# Substitutions in a minibinder against a sigma factor-like protein

The starting design is a 72-residue helical minibinder, set with its second and third helices against a sigma factor-like helix-turn-helix DNA-binding protein from Aciditerrimonas ferrireducens.

Target: MASGGEGGSDGREGFEAVYRASYSRLVGQLSVVTTSRAEAEEAVQEAFARLWVRWDQVGGYENVEAWVRRVAINVAIGRWRRVMRERALPVASGAAGGPTGPDLDLLRALRRVPVQQRSALVLHHVVGLSVEEAAEELASKPGTVKSWLSRGRASLAGLLGCADDEQGGS

Starting design: SVERLYKALEDAIDRADRKLEEVPFNPNAVRFYENMKSTLEEAMDSLEDGGSGHYSKTDIIVIIAIFLATLN

The two are predicted to dock like this:
């Protein structure tokens, strides 16, 4: 069953198209989740490796990119849990190279927000998923996602120094 | 300050526009960056209403921060 082409095009042209069309955007989204571009690239690359193995099944899905994003987030969360269980240094020890320029305060603030809260924030506010859709992607209940969003927003706002909180307010 | 938030929102919207120019014929990317733009524009409208719109001032700051982190 040859593809009929020279140069070895074996019916995985669709995989390469999805990869090229979505890789950079997914790394951006995963960078919020991992707080490290290197870790974001590793998670996205792992997700595409899993897509490659399952291309015959998943490549026909209506939204292959959403499938890849879901896998990448799960990879990132799983690595976070492994690091915490092994008593390794906090997330800051996992940062490679660090960012350059004026976004250091943002990166430091994001690192202090728990990974599931960061994940909910990016899925809901950046990707535009409803709370219910984000809950499906995070394998959680909508109430849990609402709690993550509320706490993540409050924590990030406080860390960025943007809340004009009155003392005694809560 | 409010003026810094306006400038940050305008910068984020401009970055989303540049991304839209880079991804013609990619419907997932177009939807993503158009949703980003729509959210940022709604945040700007909320800021003009003294933070009484759909997004509070703290929500606006959080939205700007995570969008900028996503665009790097």

The binder's second helix lies over target R25, Q29 and V126, and its third runs past target L121, H125, R153 and L156. Every structure and binding outcome here comes from prediction, not measurement. Each mutant is made from, and compared with, the best design so far, called the parent sequence.

## 1. Position 62

Problem: Binder V62 rests against target R153, L156 and A157. How does V to K at position 62 change binding?

Solution: The mutant is predicted to bind more weakly and is dropped. It has no reliable pose, perhaps because lysine brings positive charge beside target R153.

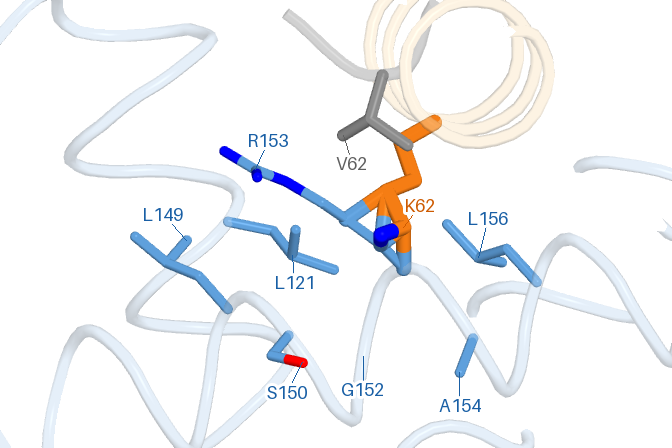
V to K at position 62 near target R153 and L156, with the old side chain gray, the new one orange and target residues blue. Only one of the repeated predictions is pictured each time, with dashes for its possible hydrogen bonds; the text counts only contacts that most of the models share.

## 2. Position 66

Problem: Binder I66 nestles against target L121 and V126. What is your best estimate for I to R at position 66?

Solution: Predicted binding weakens, so the parent sequence stays. No convincing pose emerges; burying a charge in this hydrophobic patch is probably costly.

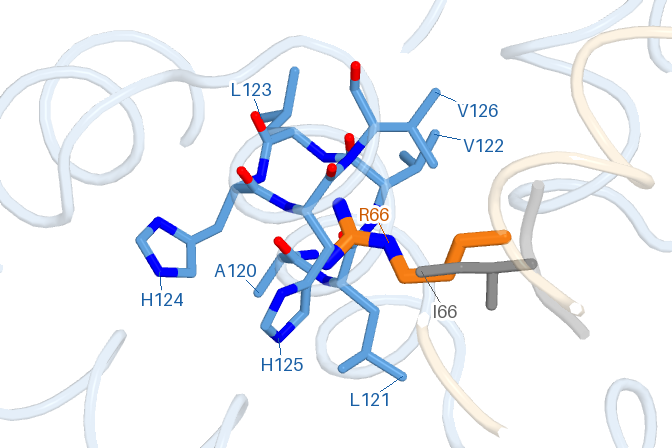
I to R at position 66, overlaid on the parent pose, near target L121, V122 and V126.

## 3. Position 29

Problem: Binder A29 grazes target R25. Is A to Q at position 29 predicted to strengthen or weaken binding?

Solution: It is predicted to weaken it and is discarded. The complex cannot be placed confidently, possibly because glutamine needs more room.

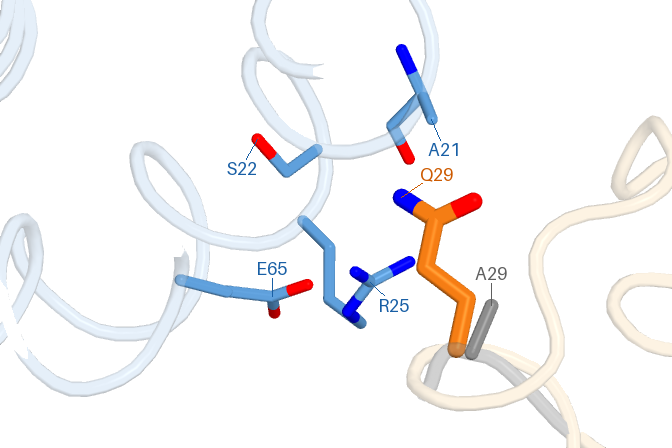
A to Q at position 29, overlaid on the parent pose, near target A21 and R25.

## 4. Position 59

Problem: Binder D59 forms a salt bridge with target R153. Does D to E at position 59 affect binding?

Solution: Predicted binding improves greatly, and this mutant becomes the parent sequence. Yet E59 holds no steady target contact. Elsewhere, binder R15 pairs with target D103, and binder N26 and A29 settle against target A21 and R25, while a few other contacts lapse. The gain may come from this reseating.

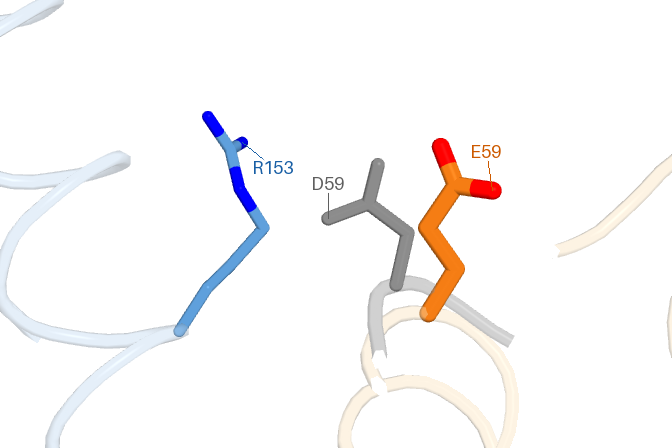
D to E at position 59, with target R153.

## 5. Position 5

Problem: Binder L5, in the first helix, has no lasting target contact. How does L to F at position 5 compare?

Solution: The mutant is predicted to bind far more weakly and is dropped. F5 also makes no steady contact, but the pose shifts. Binder E59 pairs with target R153, while binder R15 and N26 lose their partners. The larger ring may disturb the binder's own packing.

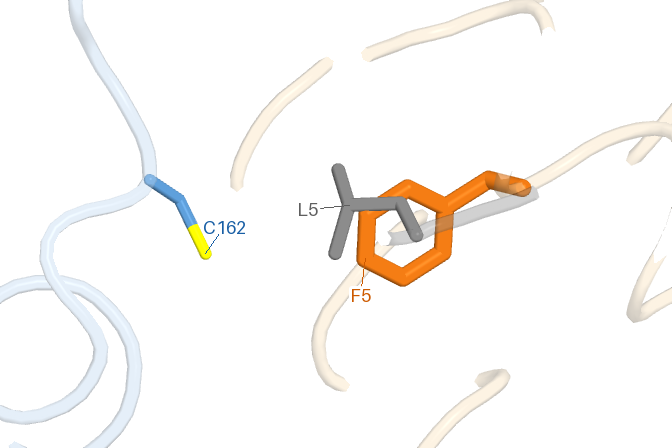
L to F at position 5, with target C162.

## 6. Position 28

Problem: Binder N28 brushes target R25 and E65. Would you expect N to R at position 28 to strengthen, weaken or preserve binding?

Solution: It weakens binding, by this estimate, and is not kept. Arginine only brushes the same pair, and binder F67 loses target H125. The local contacts offer no clear explanation.

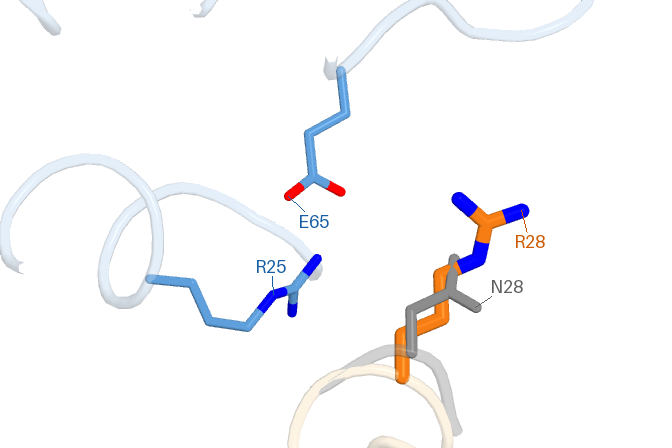
N to R at position 28, with target R25 and E65.

## 7. Position 32

Problem: Binder F32 lies against target R25, Q29 and V126. Which way does F to E at position 32 move predicted binding?

Solution: It is predicted to strengthen it and is carried forward. E32 forms a salt bridge with target R25, hydrogen-bonds to Q29 and touches V127, despite the like charge of target E65 nearby. The pose shifts, costing binder R15 its salt bridge and loosening binder F67. This largely polar patch may prefer a polar side chain to a ring.

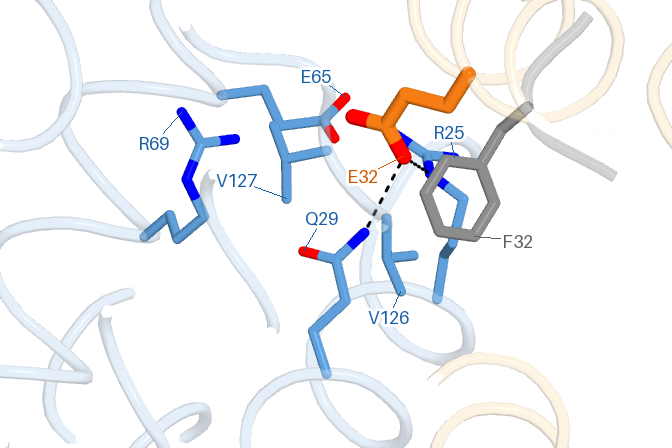
F to E at position 32, with target R25, Q29, E65 and V127.

## 8. Position 36

Problem: Binder M36 leans on target V126. Does M to A at position 36 matter?

Solution: It seems to: predicted binding weakens, and the parent sequence stands. Alanine scarcely reaches target V126, and the lost hydrophobic cover probably outweighs contacts gained elsewhere.

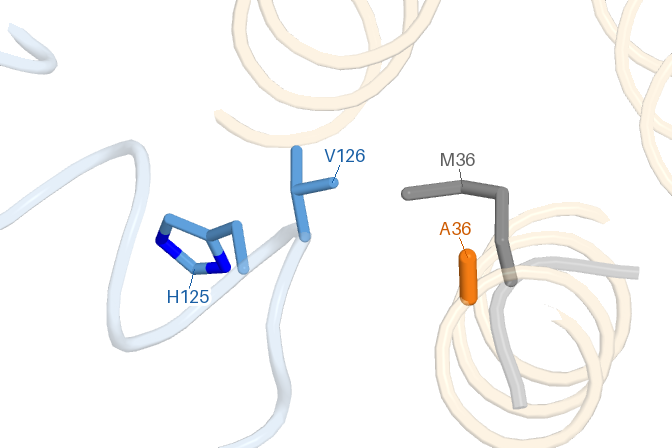
M to A at position 36, with target H125 and V126.

## 9. Positions 33 and 65

Problem: Binder Y33 rests on target R25, and binder A65 skims target L106 and L160. How does a mutant with Y to D at position 33 and A to G at position 65 bind?

Solution: Far more weakly, in the prediction, so both are dropped. No dependable pose is found. Losing the ring may remove packing, and glycine may loosen the helix, but their effects cannot be separated.

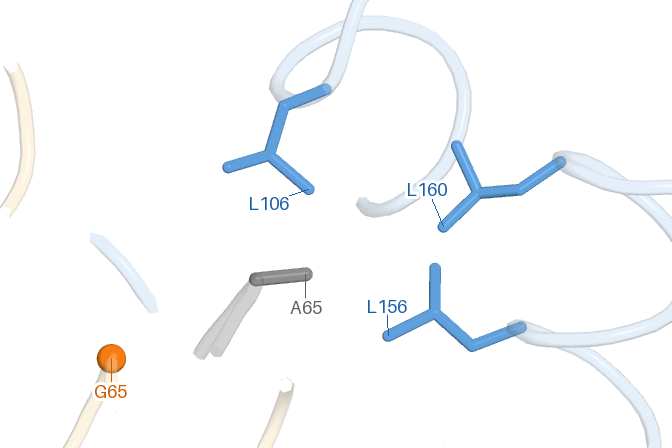
A to G at position 65, overlaid on the parent pose, near target L106, L156 and L160.

## 10. Position 35

Problem: Binder N35 now just grazes target G128. What is your estimate for N to H at position 35?

Solution: Predicted binding is about preserved, and the parent sequence stays. Histidine sits more closely against target G128, apparently adding little.

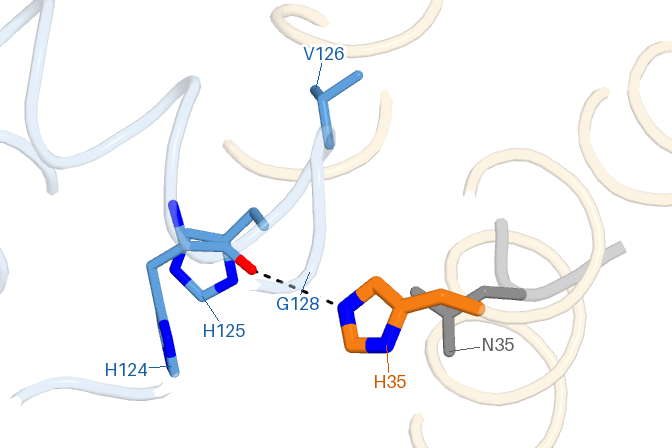
N to H at position 35, with target V126 and G128.

## 11. Positions 29 and 67

Problem: Binder A29 sits against target R25, and binder F67 lightly touches target V126. Do A to G at position 29 and F to V at position 67 strengthen or weaken binding?

Solution: They are predicted to weaken it greatly and are discarded. Both new residues make only faint contact, and binder M36 loses target V126. Either reduction in size could be responsible.

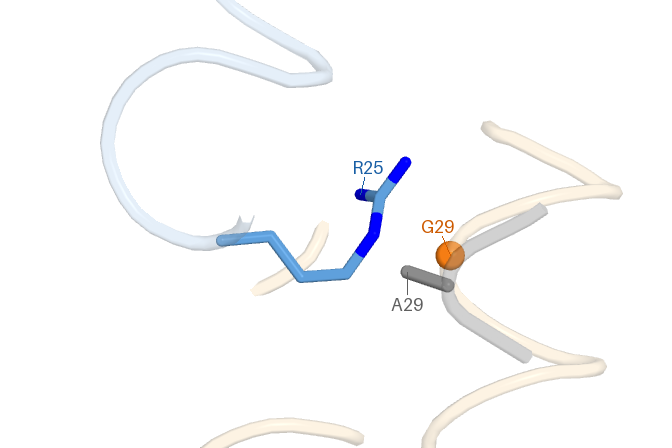
A to G at position 29, with target R25.

## 12. Positions 28 and 69

Problem: Binder N28 hydrogen-bonds to target N63 and E65, and binder A69 touches target L106. Do N to L at position 28 and A to V at position 69 affect binding?

Solution: Predicted binding improves, and both enter the parent sequence. L28 makes little contact, whereas V69 fits among target S31, V32, L107 and L110. Binder R15 regains target D103, and binder F67 again rests on target H125 and V126. Fuller hydrophobic packing is plausible, though neither substitution is tested alone.

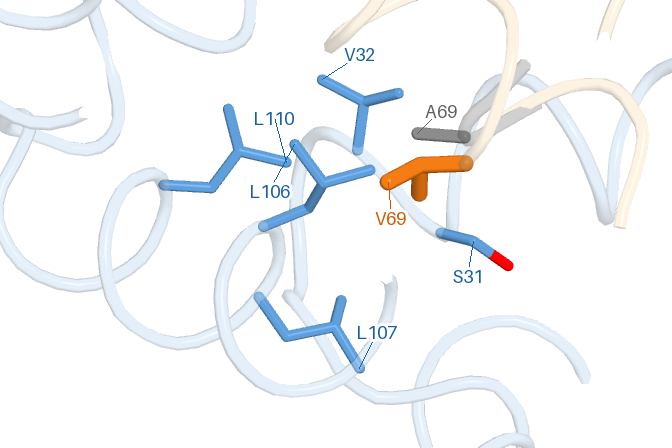
A to V at position 69, with target S31, V32, L107 and L110.

## 13. Positions 26 and 28

Problem: Binder N26 touches target A21 and hydrogen-bonds to its backbone; binder L28 skims target R25 and E65. How does combining N to D at position 26 with L to N at position 28 compare?

Solution: The mutant is predicted to bind more weakly and is dropped. D26 still touches target A21 but loses the hydrogen bond, probably because aspartate lacks the amide donor. N28 has no steady contact. Either change may contribute.

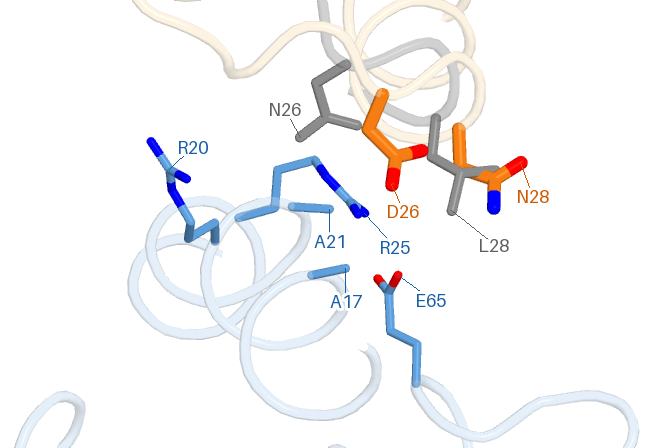
N to D at position 26 and L to N at position 28, with target A21, R25 and E65.

## 14. Positions 32 and 68

Problem: Binder E32 bonds with target R25 and Q29, and binder L68 lies against target L106. What do you estimate for E to S at position 32 with L to M at position 68?

Solution: Binding is roughly preserved, by this estimate, and the parent sequence stays. M68 keeps the contact with target L106, while S32 hardly reaches target R25. The salt bridge seems dispensable, unless methionine compensates.

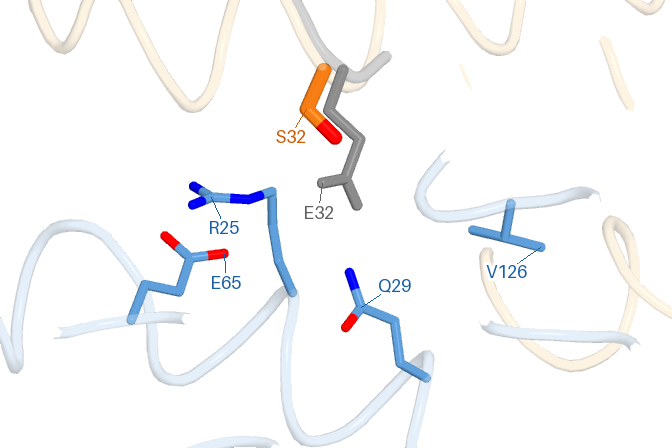
E to S at position 32, with target R25, Q29 and E65.

## 15. Position 67

Problem: Binder F67 covers target H125 and V126. Is F to N at position 67 predicted to strengthen or weaken binding?

Solution: It is predicted to weaken it greatly and is not kept. Asparagine only brushes both residues. As with the earlier valine, a smaller side chain probably cannot replace the ring's broad surface.

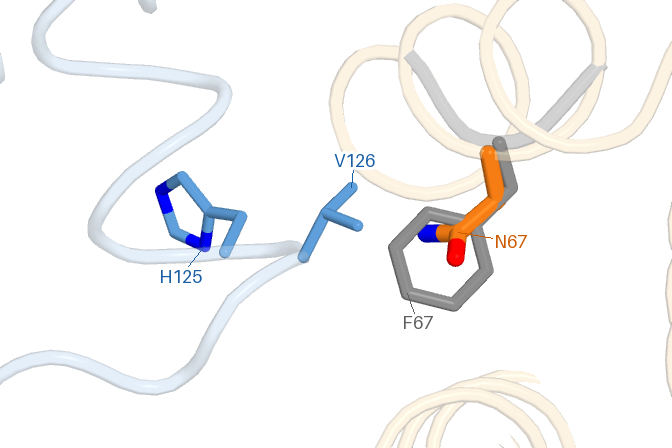
F to N at position 67, with target H125 and V126.

## 16. Position 58

Problem: Binder T58 rests on target A157. Does T to D at position 58 affect binding?

Solution: Not appreciably, in the prediction, so the parent sequence stays. D58 still touches target A157, though binder I61 no longer does.

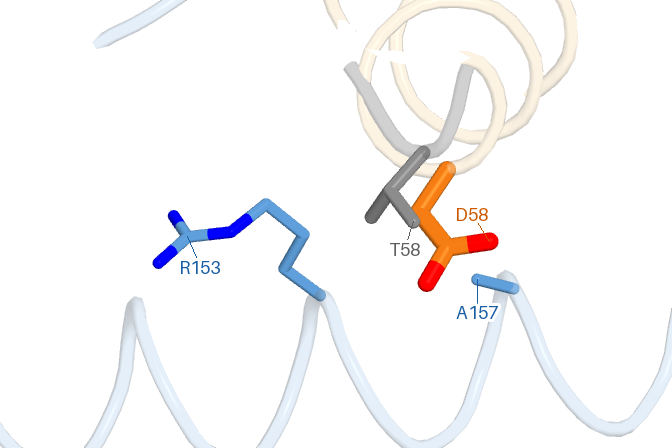
T to D at position 58, with target R153 and A157.

## What this target wants

The best design is mutant 12, confidently modelled and predicted to bind far better than the start. It carries N to L at position 28, F to E at position 32, D to E at position 59 and A to V at position 69.

Final design: SVERLYKALEDAIDRADRKLEEVPFNPLAVREYENMKSTLEEAMDSLEDGGSGHYSKTEIIVIIAIFLVTLN

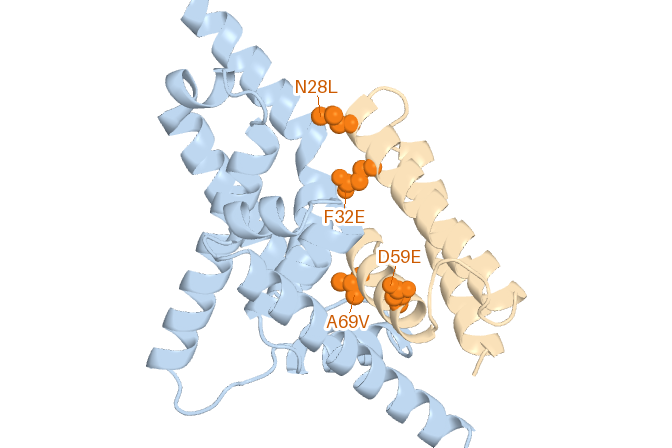
The final complex, with the target pale blue, the binder pale orange and side chains that differ from the start as orange spheres.

The predictions favor a hydrophobic third helix on the binder: valine at 62 beside target R153, isoleucine at 66 against target L121, V122 and L156, and phenylalanine at 67 over target H125 and V126. Valine at 69 also appears suitable, though it arrives with leucine at 28. Binder M36 adds cover over target V126.

Around target R25, they favor alanine at binder position 29 and a polar residue at 32. Binder N26 and Y33 seem worth keeping, on evidence from paired substitutions only. Glutamate is preferred to aspartate at binder position 59, even without a salt bridge, while 35 and 58 tolerate the changes tried.

On the binder, the predictions argue against positive charge at 28, 62 or 66, extra bulk at 5 or 29, and smaller side chains at 36 or 67.